An exposed β-strand edge poses a double chemical problem: its backbone offers hydrogen bonds, while its side chains mix oily patches with charges that a partner must also accommodate. The target here, a DUF432 domain-containing protein from Euryarchaeota, presented such an edge to a 77-residue minibinder.

Target sequence: MYGRYSLDFCIEKDDLKICFSRDGDVVRYSRTLGDSTMERIIASDGGQVIINPVEPLNLPEEVTRFLEIRFESIIIEPEATRRIYLTFPIEIGIFISKKAAFRCIDIFSRLPQKYSLYGPTDTGVITRYHWSPVSFTLPAHDPCFEGVVELDIVNTTKGWVEVSRVVLENYGMKIYYDQGLVSMKAQMRVIKSTIAETCCIRSPIREGMRKSIELYYTRTIGLSESALTFTMDAGVH

Starting binder: MSDFPFRFDDNGEEVVIVSLILPDGRRIELIFFPEDKPRPVAKYFDEESGEYVLRFRFASGTRPDIELRVRRRDSLQ

All structures and effects below were computed, and none was confirmed by experiment. Initially, the binder's third strand paired with the target's backbone at I41 and A43, flanked by salt bridges to target R40 and R103. Every mutation was in the binder.

The first mutant combined D9V and I31V. D9 had no stable target contact, while I31, on the pairing strand, lay against target R40, I42 and I105. Predicted affinity increased, making this the running best. The pose shifted: V31 kept its backbone bonds but left I105, and V9 grazed target L215, Y216 and T220. Valine may have fitted the interface better, though neither mutation was tested alone.

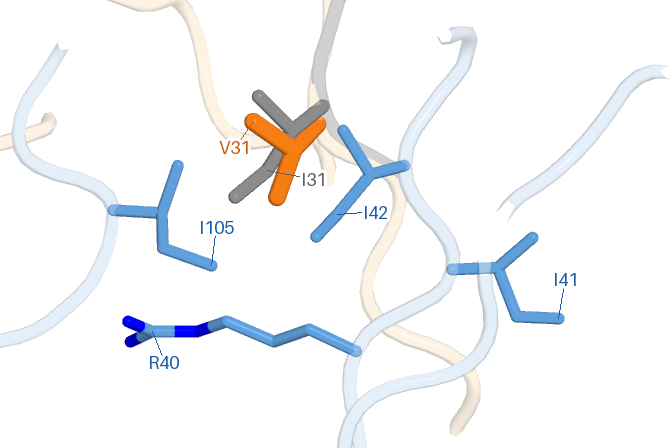
I31V beside target R40, I41, I42 and I105, with the old side chain gray, the new one orange and target residues blue. In every panel, a dashed line is a polar contact in that particular model; the description keeps to bonds found in a majority of the models.

F4Y and F6I changed residues with no lasting target contact, while V31N replaced the valine against target R40 and I42. Predicted binding was far weaker, with no reliable pose. Asparagine probably suited that nonpolar contact poorly, although the phenylalanines may have supported the binder's fold.

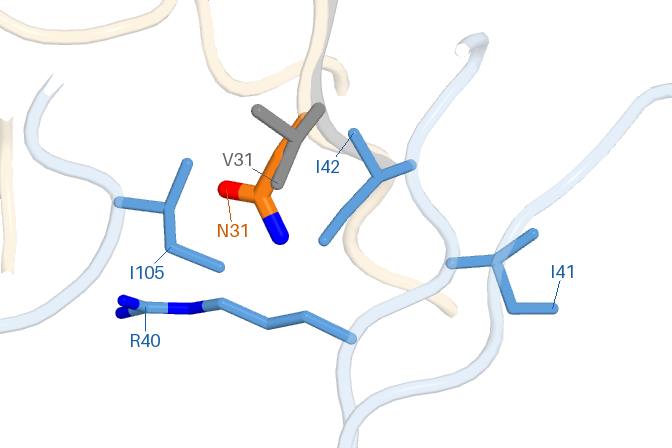
V31N, overlaid on the earlier pose, near target R40, I42 and I105.

Next came E29D, shortening the strand residue salt-bridged to target R40, and R39E, away from the interface. The predicted effect was positive, and both were carried forward. D29 retained the bridge and added backbone bonding to target E39, plausibly extending the strand pairing. The binder's own E39 still made no stable contact.

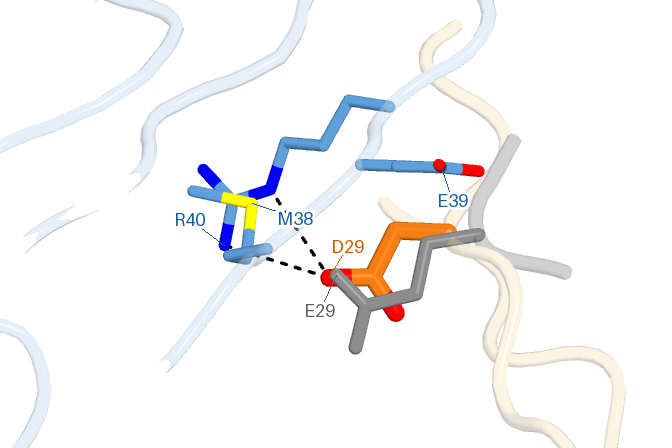
E29D beside target M38, E39 and R40.

V15L and V31L enlarged two valines, the former brushing target R103, C104 and I105, the latter resting on R40 and I42. This mutant underperformed the running best in silico. Both leucines reached target I105, but binder F33 lost target S44 and binder F58 lost target A43. The added bulk may have displaced neighboring contacts.

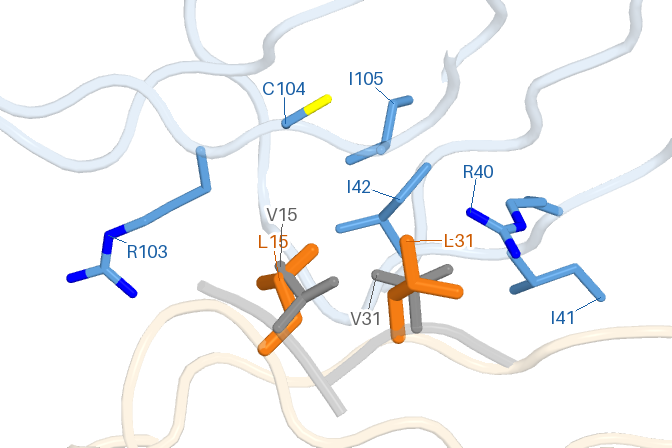
V31L and V15L near target R40, I42, R103 and I105.

V15E put a charge beside target R103, C104 and I105, and I66W enlarged a sixth-strand residue that skimmed target D25, V26 and A43. Predicted affinity fell sharply, and no dependable pose emerged. Tryptophan may have been too large, or glutamate too costly to bury near I105.

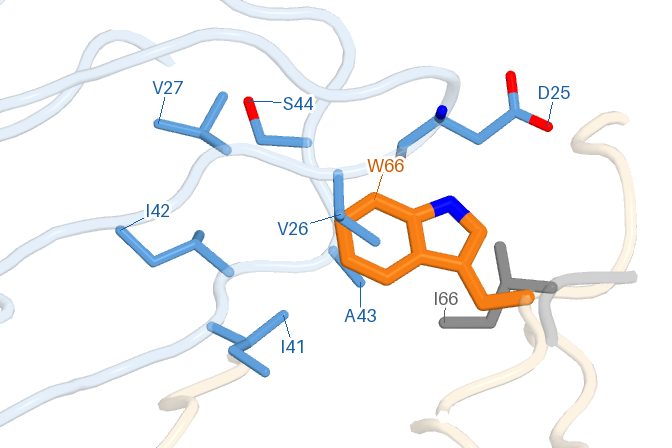
I66W, overlaid on the earlier pose, near target D25, V26 and A43.

F32D replaced the ring covering target A43, and E35A removed a loop carboxylate paired with target R103. The predicted effect was strongly negative, leaving the binding mode uncertain. Losing either nonpolar cover or a salt bridge could have been responsible.

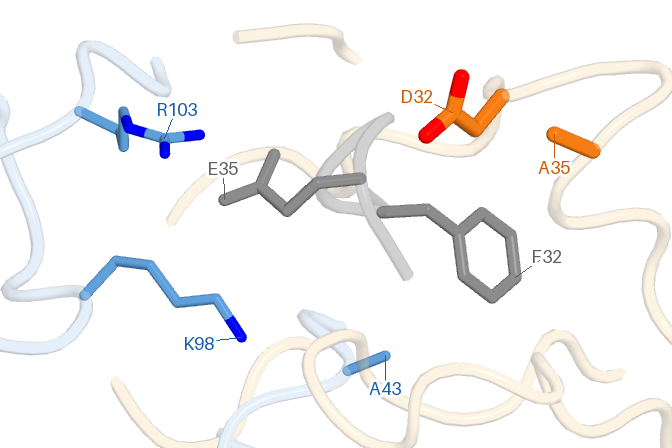
F32D and E35A, overlaid on the earlier pose, near target A43, K98 and R103.

D29K reversed the charge facing target R40, V31Y enlarged the residue on R40 and I42, and P34E replaced a loop proline lightly touching target R103. The combination was predicted to be very harmful, and the complex could not be placed reliably. Lysine probably repelled the arginine, and tyrosine may have crowded the paired strands.

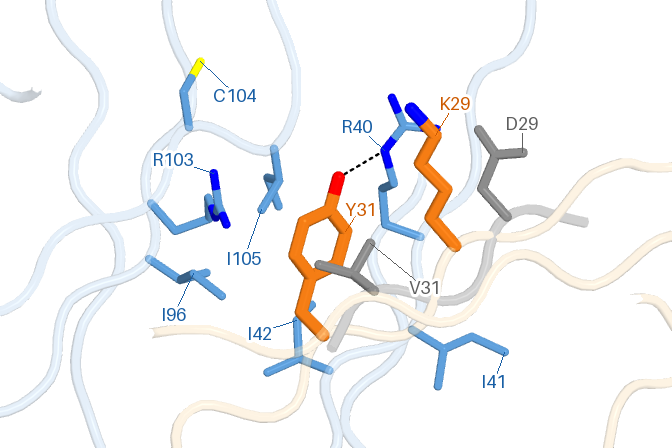
V31Y and D29K near target R40, I41, I42 and I105.

V31Y, at the same R40 and I42 contact, also appeared with two loop mutations, E14Y and R63N. E14 had hydrogen-bonded to target R103 and C104, while R63 bonded to target D25's backbone and formed a salt bridge with D45. Predicted binding was much weaker, without a trustworthy pose. Asparagine could not replace arginine's charge, but either tyrosine might also have interfered.

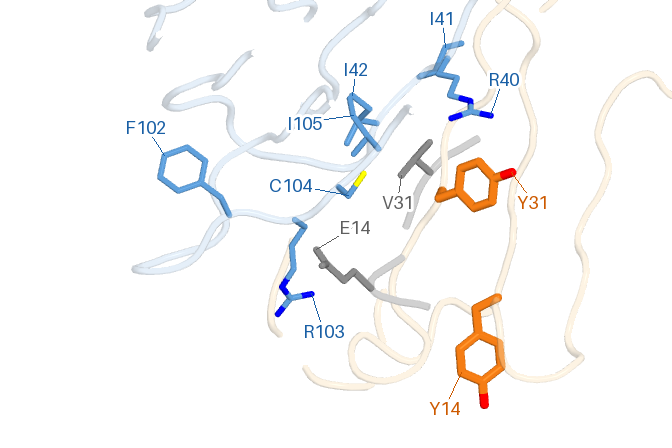
V31Y and E14Y, overlaid on the earlier pose, near target R40, I42, R103 and C104.

Another mutant joined E13D, at a salt bridge to target R219, with E14M and R63V, at the loop contacts to target R103 and C104 and to D25 and D45, respectively. Predicted affinity decreased. D13 only grazed R219, M14 kept its backbone bond to R103, and V63 merely brushed target K98. New packing, including M14 on target C104 and R219, apparently did not repay the lost polar contacts.

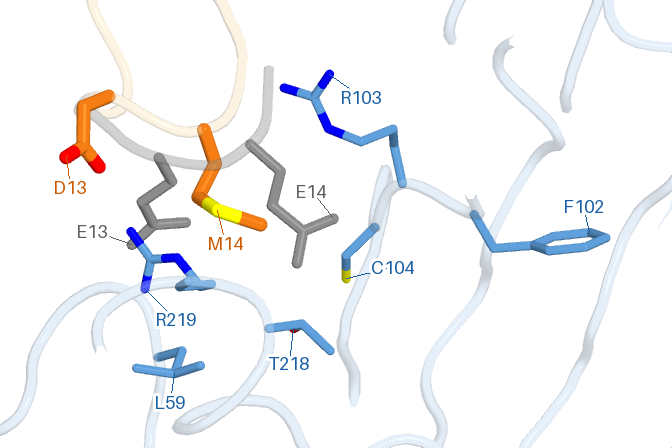
E14M and E13D near target R103, C104, T218 and R219.

V31L, against target R40 and I42, was then paired with E35D, which shortened the partner of target R103. The mutant greatly underperformed in silico and gave no credible pose. Leucine may have fitted poorly, while aspartate, despite keeping the charge, perhaps lacked the necessary reach.

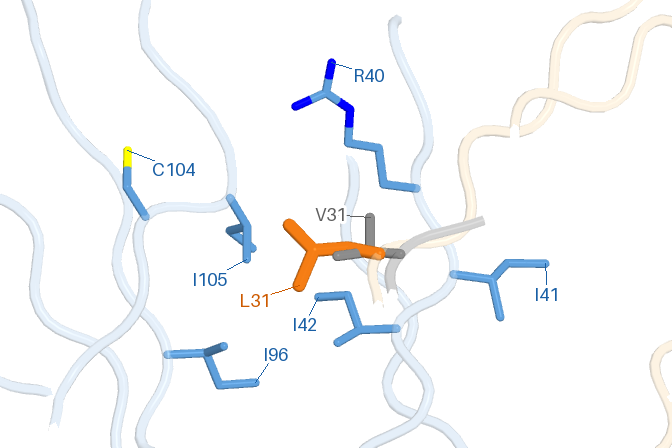
V31L, overlaid on the earlier pose, near target R40, I42 and I105.

E13R, E14Q and V15L altered consecutive residues that had, respectively, bridged to target R219, bonded to R103 and C104, and lightly touched I105 and its neighbors. Predicted binding was stronger, and this became the running best. R13 had no stable contact, Q14 kept the backbone bond to R103, and L15 settled on I105. Binder E35 also gained a bridge to target K98. The R219 bridge therefore looked dispensable, and the earlier V15L/V31L setback more likely reflected L31 or the two leucines together.

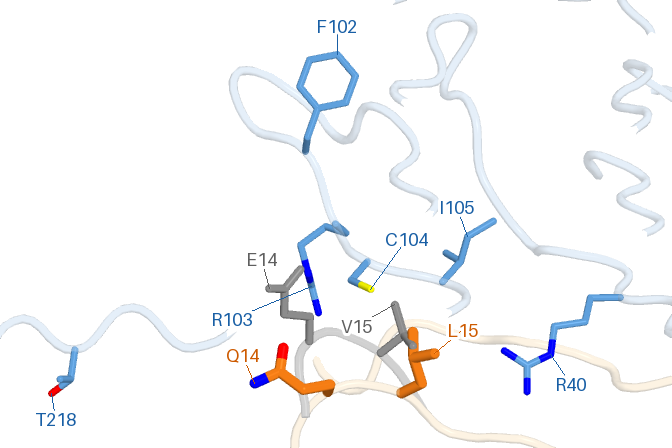
E14Q and V15L near target R103, C104 and I105.

F33M replaced a loop ring lying on target K98, R103 and I105, while D65S and L68M changed faint contacts with target D25 and I41. The predicted effect was severely negative, with no well-defined pose. Flexible methionine may have been a poor substitute for the flat ring, though the other mutations could have contributed.

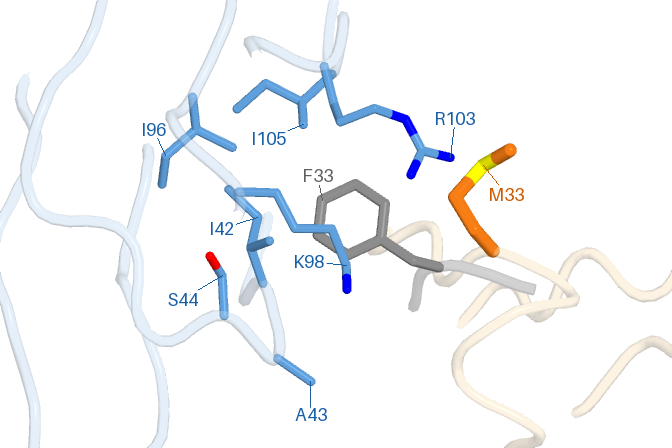
F33M, overlaid on the earlier pose, near target K98, R103 and I105.

I17F enlarged a residue grazing target R40, E35R reversed the charge between target K98 and R103, and F58Y added a hydroxyl to a ring on target A43. Predicted affinity dropped steeply, and the pose became uncertain. Repulsion among three positive side chains was the simplest explanation.

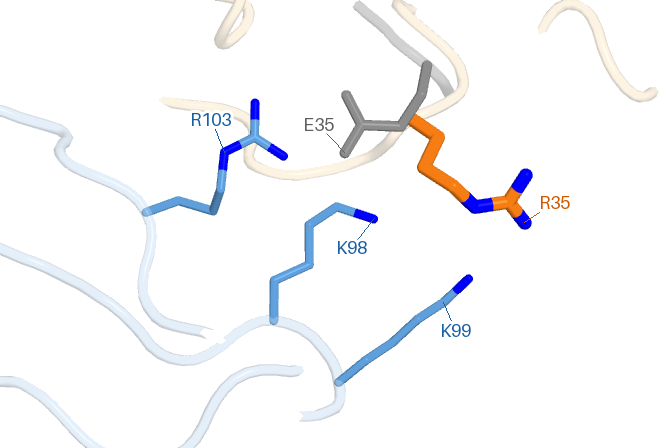
E35R, overlaid on the earlier pose, near target K98, K99 and R103.

R26Y changed a light contact with target E39, L30K put a charge against target I41, and R63E reversed the charge facing target D25 and D45. Together they were predicted to be highly harmful, yielding no convincing pose. Glutamate probably repelled the aspartates, and lysine was ill suited to covering isoleucine.

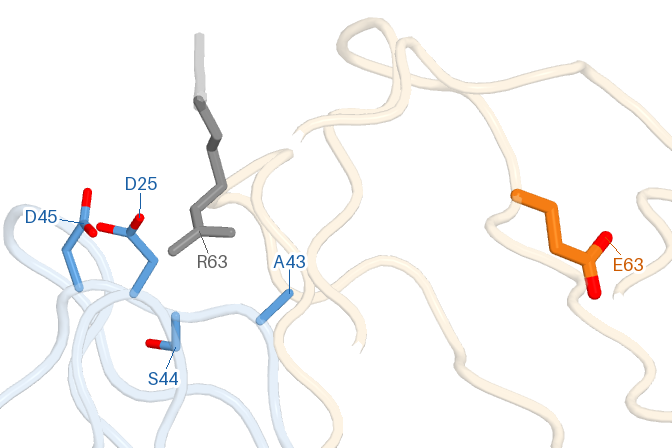
R63E, overlaid on the earlier pose, near target D25, S44 and D45.

V16I, I28V and L68I exchanged aliphatic strand residues. V16 had no stable target contact, I28 lay on target E39 and I41, and L68 just reached I41. This mutant outperformed the running best in silico and replaced it. V28 kept its partners, I68 nestled against target V26 and I41, and binder R69 gained a backbone bond to target R28. The sixth strand seemed better seated, although no single mutation could be credited.

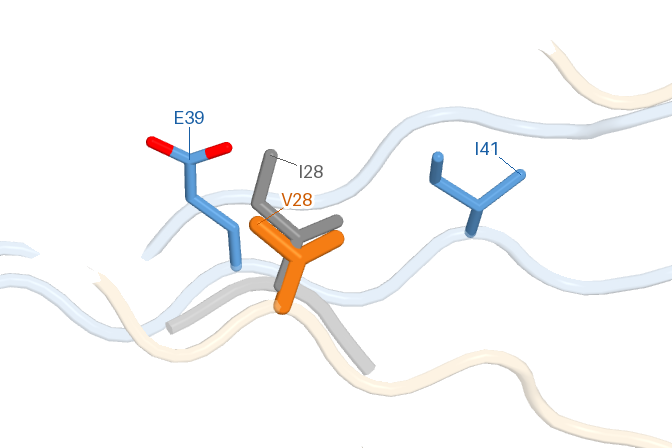
I28V beside target E39 and I41.

That mutant was the best overall, with a confidently modelled interface and far stronger predicted binding than the start. It carried D9V, E13R, E14Q, V15L, V16I, I28V, E29D, I31V, R39E and L68I.

Final binder: MSDFPFRFVDNGRQLIIVSLILPDGRRVDLVFFPEDKPEPVAKYFDEESGEYVLRFRFASGTRPDIEIRVRRRDSLQ

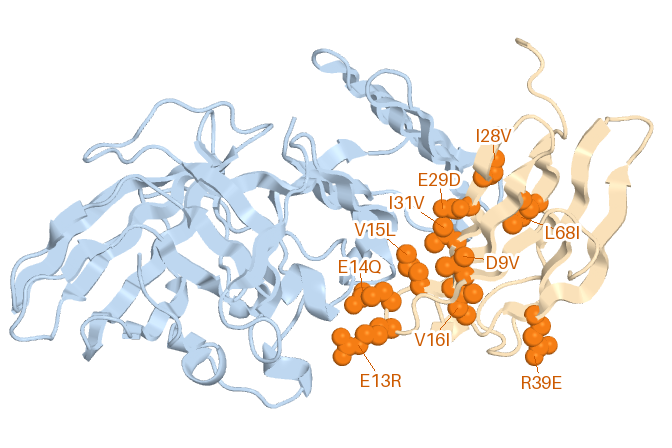
The final complex, with the target pale blue, the binder pale orange and side chains that differ from the start as orange spheres.

Because mutations came in groups, preferences at individual positions remained inferences. The predictions favored a binder strand paired with target E39, I41 and A43, with an acid at binder position 29 facing target R40 and a compact valine at 31 against I42. They favored aliphatic binder residues at 28, 30 and 68 around target I41, and phenylalanines at 32 over target A43 and at 33 against K98 and R103. In the binder's loops, they favored a backbone bond from 14 to target R103, glutamate at 35 between target K98 and R103, and arginine at 63 beside target D25 and D45. They disfavored bulky or polar residues at 31, charges on the nonpolar contacts, and charge reversals at 29, 35 or 63.